Interviewer: The target is a fibronectin type-III domain-containing protein from an arthropod, with this sequence: MALPYSPTNLRISDVTPTSVYLSWIYDGPIEDLRYFVIQYKAKDSNSNYEEISGVSTHFYTVTKLNPYTEYEFYVLAENHAGRGPPSVPAFMTTGETGD

The starting minibinder is: NRLLAEGAPLRVEDLSDAEFERVRKLFIVLPGDLPSPPHYPRSREELRRAIARAGYRQARRGIVRLLREQ

Predicted complex (target, then binder):
Amino acid sequence: MALPYSPTNLRISDVTPTSVYLSWIYDGPIEDLRYFVIQYKAKDSNSNYEEISGVSTHFYTVTKLNPYTEYEFYVLAENHAGRGPPSVPAFMTTGETGD
Amino acid sequence: NRLLAEGAPLRVEDLSDAEFERVRKLFIVLPGDLPSPPHYPRSREELRRAIARAGYRQARRGIVRLLREQ
């Protein structure tokens, strides 16, 4: 069984100080797809990537982000054979709080 | 459209047939207790289950965004 295709057209919108809306296109077969996985971290940080698995939609709102922080995001598909290659990364700076 | 109002409850039964056909393709029904290949929801019941699996807040955001566009 081949690994899944990479998702494409990863876009970021509806940006707030603590959340972003992600959407993407997946042109691979869905019949053996398990789910999508989102990986993200603050750009240039030494931290590990945060991961959201089990995503059964072509969109997702990532929450609990730090305000005024640039993040990099990737999406990948997973099937029985494993994880496919990630998307091209998308970058977005979260909004400022109005403290 | 009531579903487009901010804070309005998401009810699958309130979708028109045309809206259902657009919304179903946002979700992938994954294998559960009974074996089946993954597929787009084929009925409002399956869509309701796909919404529950995705999480209500996540699903509502995607559905409202889709319906607002067209």

Designer: All structures and outcomes here are computed predictions, unverified by measurement.

Interviewer: What does p.Ala54Ser do in the binder's second helix?

Designer: It is predicted to be tolerated, with essentially no change. Serine adds a hydroxyl, but neither version has a reliable placement on the target, so there are no contacts to compare. The starting design remains the template, the best so far, on which swaps are made.

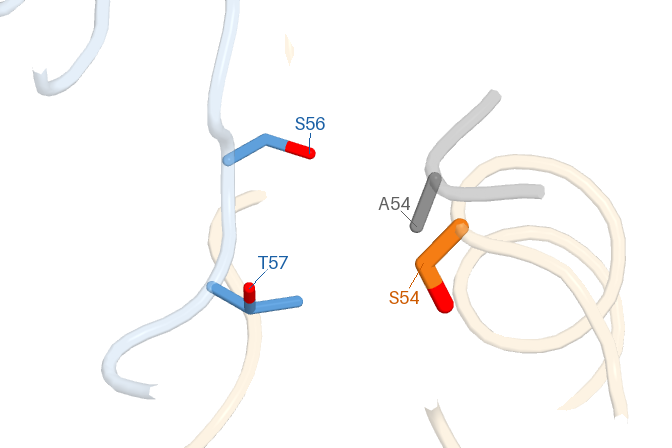
The p.Ala54Ser swap near target Ser56 and Thr57, with the old side chain gray, the new one orange and target residues blue. The close-ups each come from a single predicted structure, whose polar contacts are dashed; the text counts only contacts that most of the models share.

Interviewer: And p.Ala59Arg, in the third helix?

Designer: That variant comes out behind in the prediction and is dropped. A small side chain becomes long and charged, but with both placements uncertain, contacts cannot explain the loss.

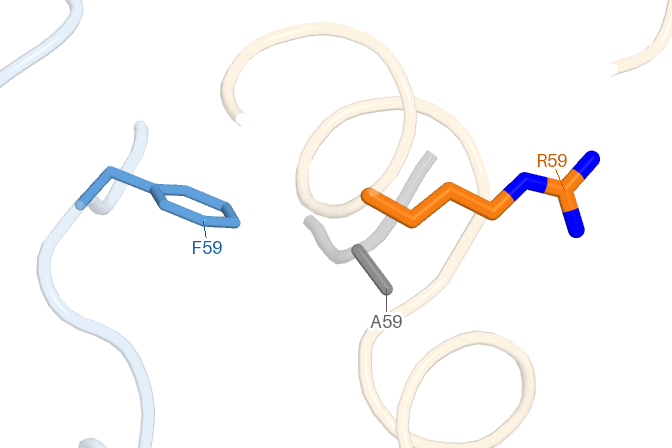
The p.Ala59Arg swap near target Phe59.

Interviewer: What about p.Arg65His, further along that helix?

Designer: It is predicted to bind far more tightly, and becomes the template. The binder now has a well-defined position, with His65 hydrogen-bonding to target Ser13 and resting against target Tyr21, both on strands. A compact ring with polar nitrogens probably suits this aromatic and hydroxyl pairing better than a long, flexible arginine.

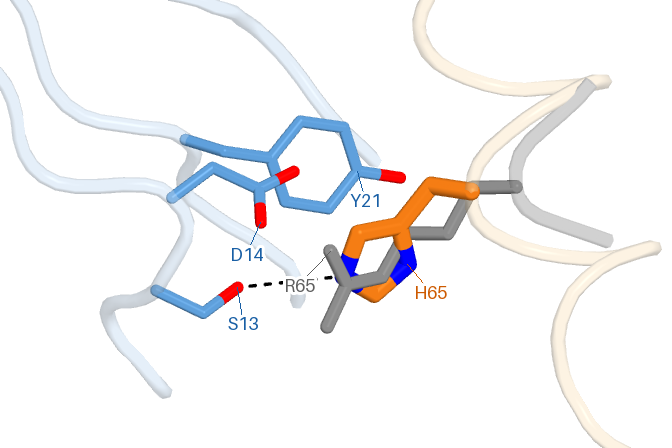
The p.Arg65His swap with target Ser13, Asp14 and Tyr21.

Interviewer: How do p.Ala8Gly, p.His39Arg, p.Arg53Gln and p.Gly62Ala fare together?

Designer: The predicted effect is strongly negative, so the template stays. Binder Ala8, in a loop, has no lasting target contact. Binder His39 grazes target Ile30, binder Arg53 grazes target Ser56, and binder Gly62 lies lightly against target Tyr21 and Phe59. After the swaps the binding arrangement becomes uncertain, and none can be blamed individually.

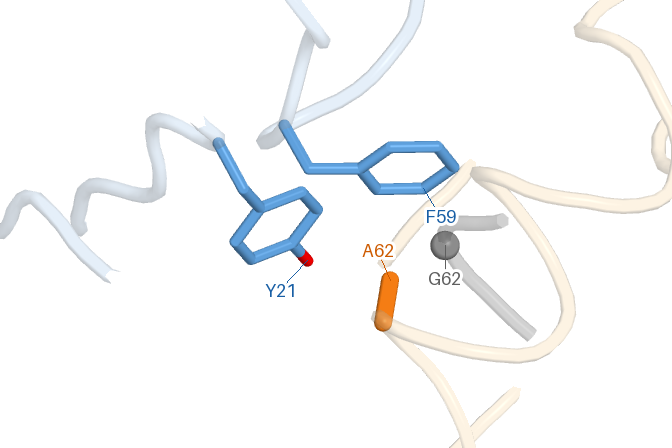
The p.Gly62Ala swap with target Tyr21 and Phe59.

Interviewer: What happens with p.Leu26Phe, in the first helix, plus p.Tyr40Phe, in a loop?

Designer: The pair is predicted to be neutral, and is not kept. Like the leucine, binder Phe26 lies against target Phe59 and forms a backbone-to-backbone hydrogen bond with target His58. Binder Tyr40 leans on target Ile30 and His58, whereas Phe40 only brushes that histidine. Binder Leu66 gains contact with target Phe59, so gains and losses may cancel.

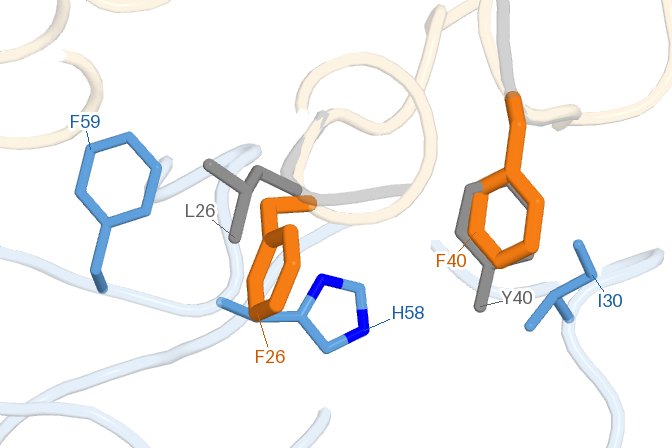
The p.Leu26Phe and p.Tyr40Phe swaps with target Ile30, His58 and Phe59.

Interviewer: And p.His39Arg alone?

Designer: It is expected to be a much weaker binder, and is discarded. The histidine's light touch on target Ile30 gives way to no dependable placement at all. So small a contact hardly explains this; arginine's length or charge may disturb the binder's loop. This swap could by itself account for the earlier combined loss.

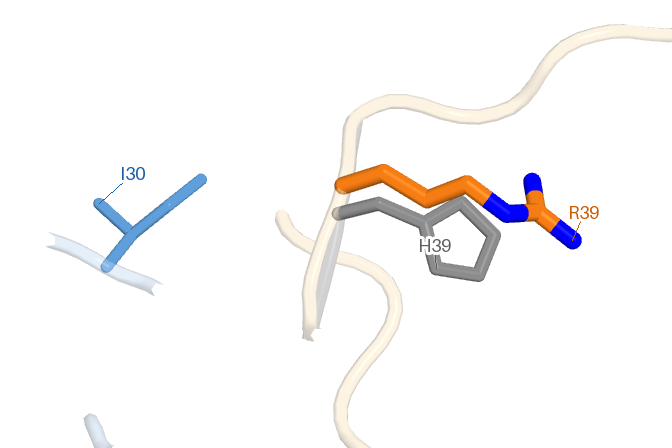
The p.His39Arg swap near target Ile30.

Interviewer: What does p.Gln58Ile do in the third helix?

Designer: It is predicted to be very damaging, so glutamine stays. Binder Gln58 lies across target Tyr60 and Thr61 and hydrogen-bonds to the threonine's backbone. Isoleucine's branched hydrocarbon side chain cannot make such a bond, which plausibly explains why the binder no longer settles on this strand.

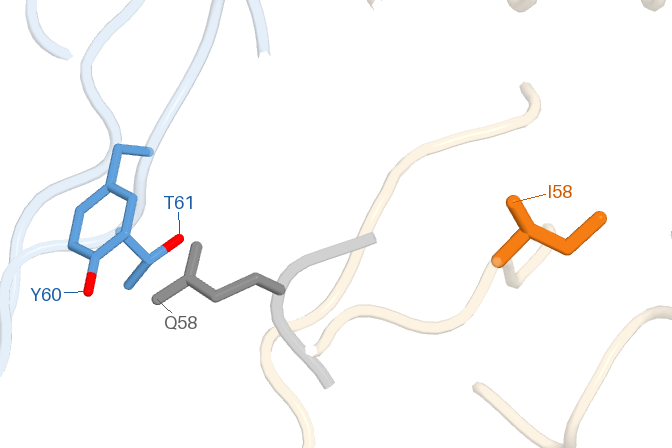
The p.Gln58Ile swap, laid onto the template's pose, with target Tyr60 and Thr61.

Interviewer: How about p.Ile28Pro, in a loop, with p.His65Arg?

Designer: The variant comes out far behind in the prediction and is set aside. Binder Ile28 touches target Phe36 and His58, and its backbone hydrogen-bonds to that of target Ser56; proline has no backbone NH to donate. Binder His65 supplies the contacts with target Ser13 and Tyr21. The variant has no clear placement, and restoring arginine is suspect because it undoes the earlier gain.

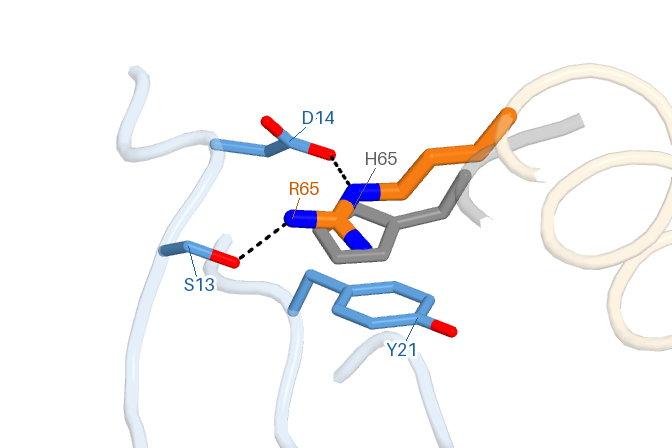
The p.His65Arg swap with target Ser13, Asp14 and Tyr21.

Interviewer: What about p.Tyr40Phe by itself?

Designer: It is predicted to bind far more weakly, so tyrosine stays. Its contacts with target Ile30 and His58 give way to an uncertain arrangement, though only a hydroxyl is removed. That hydroxyl makes no evident hydrogen bond to the target here, so contacts leave the loss unexplained. The earlier neutral pairing suggests that binder Phe26 can compensate.

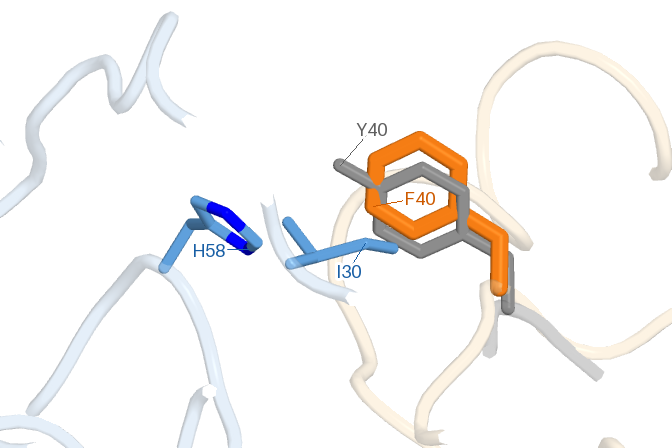
The p.Tyr40Phe swap with target Ile30 and His58.

Interviewer: And p.Arg53Lys, in the second helix?

Designer: The predicted effect is negative, and the template is unchanged. Lysine keeps the positive charge but loses arginine's faint contact with target Ser56. Binder Tyr40 also slips off target His58. Binder Leu30 gains contact with target Arg34, and binder Arg61 a hydrogen bond to target Thr61, apparently without making up the difference.

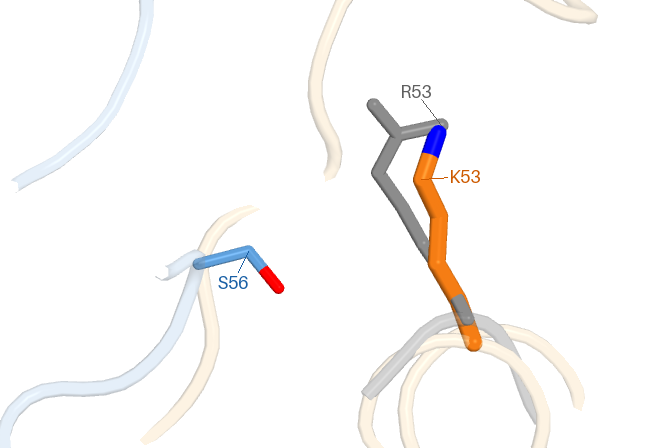
The p.Arg53Lys swap near target Ser56.

Interviewer: What comes of p.Lys25Phe, in the first helix, with p.Pro38Asn, in a loop?

Designer: This is expected to be a stronger binder, and becomes the template. Binder Pro38 simply rests on target Glu31. Asn38 keeps that contact, touches target Ile30, hydrogen-bonds to the backbones of target Ile30 and Leu33, and pairs its own backbone with that of target Glu31. Binder Phe25 only skims target His58, losing the backbone hydrogen bond made by Lys25. Meanwhile, binder Tyr40 gains a hydrogen bond to that histidine, and binder Ile28 reaches target Ile30. Better bonding to the target's loop is a plausible cause, but neither swap is isolated.

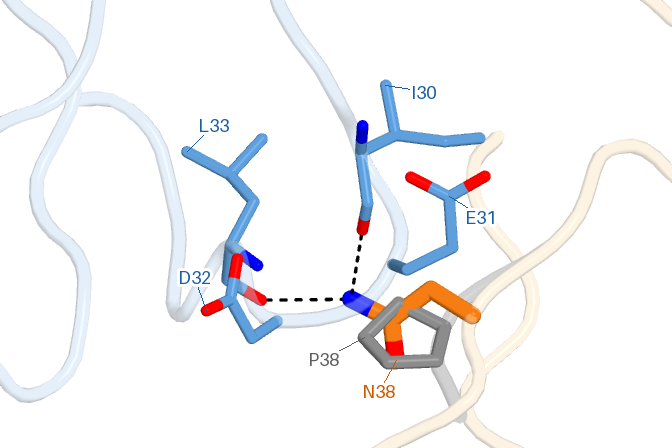
The p.Pro38Asn swap with target Ile30, Glu31, Asp32 and Leu33.

Interviewer: How does p.Arg53Gln do alone?

Designer: It is predicted to be advantageous, and is carried forward. Glutamine brushes target Ser56 just as arginine does, while binder Ile28 and Tyr40 lose their packing against target His58, so contacts do not explain the gain. Since lysine fares worse than arginine, albeit on an earlier template, a neutral polar group may suit this spot better than a positive charge.

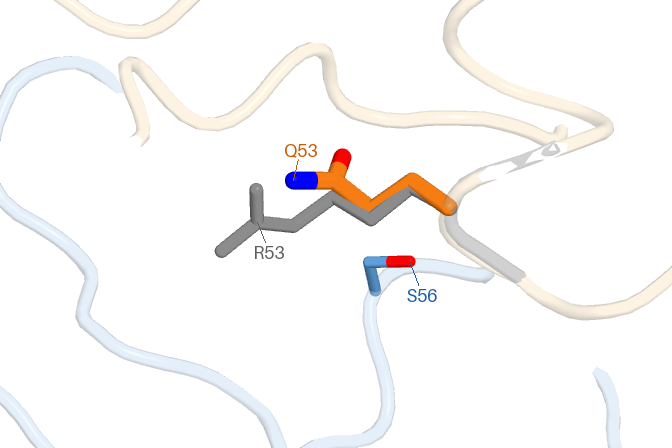
The p.Arg53Gln swap near target Ser56.

Interviewer: What about p.Phe25Lys, p.Phe27Met, p.Ile28Pro and p.Asn38Gly together?

Designer: The variant comes out ahead in the prediction and becomes the template, though no swap can take sole credit. Binder Lys25 still skims target His58, and Met27, in the binder's loop, covers target Thr57 and Phe59 as phenylalanine does. Binder Pro28 sits against target His58, giving up isoleucine's contacts with target Ile30 and Phe36 and its backbone bond to target Ser56. Binder Gly38 keeps only the backbone bond with target Glu31.

Elsewhere, binder Leu30 meets target Leu33, and binder Leu26 and Tyr40 close against target His58, although the tyrosine loses its hydrogen bond. Snugger packing around that histidine may outweigh the lost bonds. Proline's acceptance also points toward binder Arg65 as the problem in their earlier pairing.

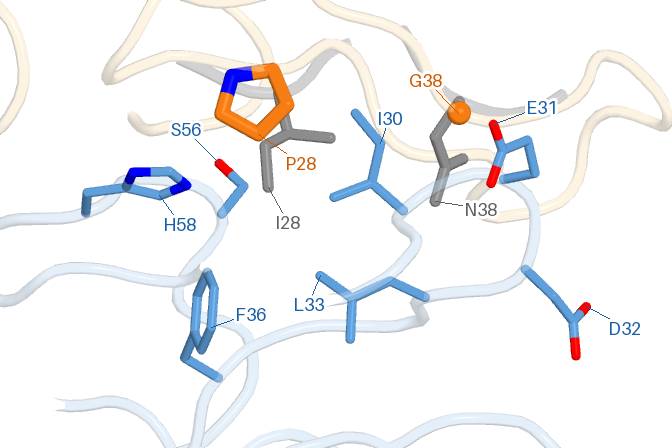
The p.Ile28Pro and p.Asn38Gly swaps with target Ile30, Glu31, Asp32, Leu33, Phe36, Ser56 and His58.

Interviewer: And p.Gln58Phe with p.Gly62Ala?

Designer: They are predicted to be highly damaging, and are not kept. The binder's position becomes doubtful. Like isoleucine, phenylalanine cannot reproduce the bond from binder Gln58 to the backbone of target Thr61. Alanine might also crowd target Tyr21 and Phe59, which binder Gly62 just reaches, but the effects cannot be separated.

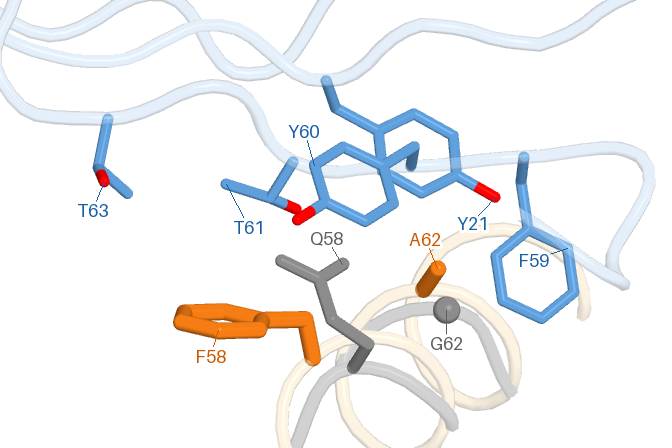
The p.Gln58Phe and p.Gly62Ala swaps, laid onto the template's pose, with target Tyr21, Phe59, Tyr60, Thr61 and Thr63.

Interviewer: What happens with p.Ala50Glu, p.Gln58Ser, p.Ile63Tyr and p.His65Arg?

Designer: The variant is predicted to bind much more weakly, so the template stands. Binder Ala50 and Ile63 only graze target Ser56 and Phe59, respectively, and both become larger. Serine is probably too short to replace glutamine's bond to target Thr61. Binder His65, which in this template hydrogen-bonds to target Asp14 and rests on target Tyr21, is also removed. No trustworthy arrangement remains, and any of these swaps could contribute.

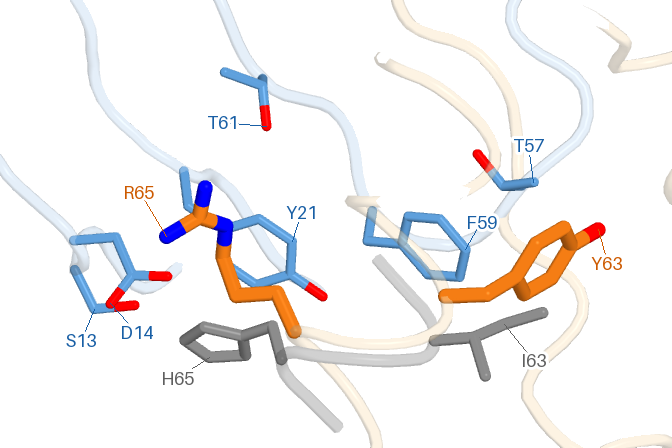
The p.His65Arg and p.Ile63Tyr swaps, laid onto the template's pose, with target Ser13, Asp14, Tyr21, Thr57, Phe59 and Thr61.

Interviewer: And p.Met27Phe, p.Gly38Pro, p.Val64Leu and p.His65Arg?

Designer: The predicted effect is strongly negative, and the variant is dropped. It has no settled position on the target. Proline cannot donate a backbone hydrogen bond, which may cost binder position 38 its link to target Glu31, while binder Val64 has no persistent contact to lose. Both binder Phe27 and Pro38 occur in earlier well-placed designs, so suspicion again falls on losing binder His65, without proof.

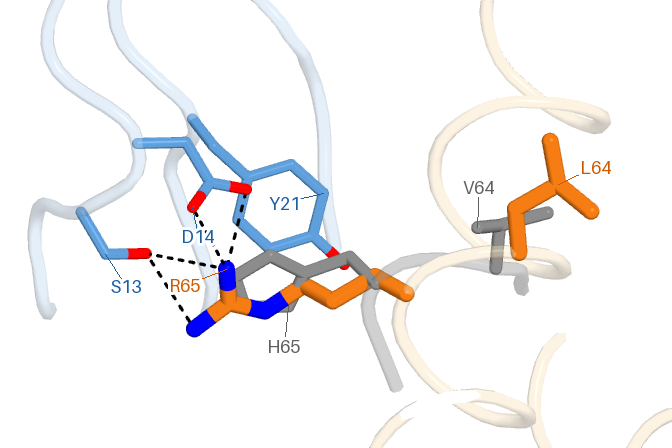
The p.His65Arg and p.Val64Leu swaps with target Ser13, Asp14 and Tyr21.

Interviewer: Which design is best overall?

Designer: The current template, which carries p.Phe27Met, p.Ile28Pro, p.Pro38Gly, p.Arg53Gln and p.Arg65His relative to the start. It is predicted to bind far more tightly than the starting design, with a confidently modelled interface: NRLLAEGAPLRVEDLSDAEFERVRKLMPVLPGDLPSPGHYPRSREELRRAIAQAGYRQARRGIVHLLREQ

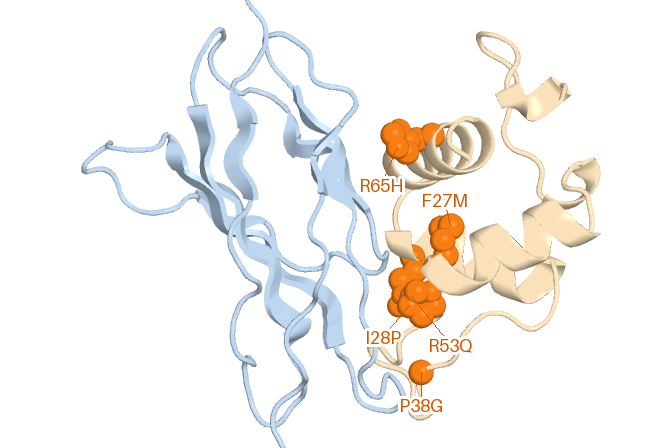
The whole final complex, with the target pale blue, the binder pale orange and side chains that differ from the start as orange spheres.

Interviewer: So what does this target want from a binder?

Designer: The predictions favor histidine at binder position 65, against target Tyr21 and within hydrogen-bonding reach of target Ser13 or Asp14, and glutamine at binder position 58, bonding to the backbone of target Thr61. Around target Thr57, His58 and Phe59, they favor nonpolar packing from binder Leu26, Met27 and Pro28, with a backbone bond from Leu26. Binder Tyr40 bridges target Ile30 and His58. Glycine or asparagine at binder position 38 allows a backbone bond to target Glu31, and neutral glutamine is preferred at binder position 53, beside target Ser56.

In the binder, they argue against arginine at 39 or 65, lysine at 53, replacing Gln58 with a hydrophobic side chain, and removing the Tyr40 hydroxyl on its own.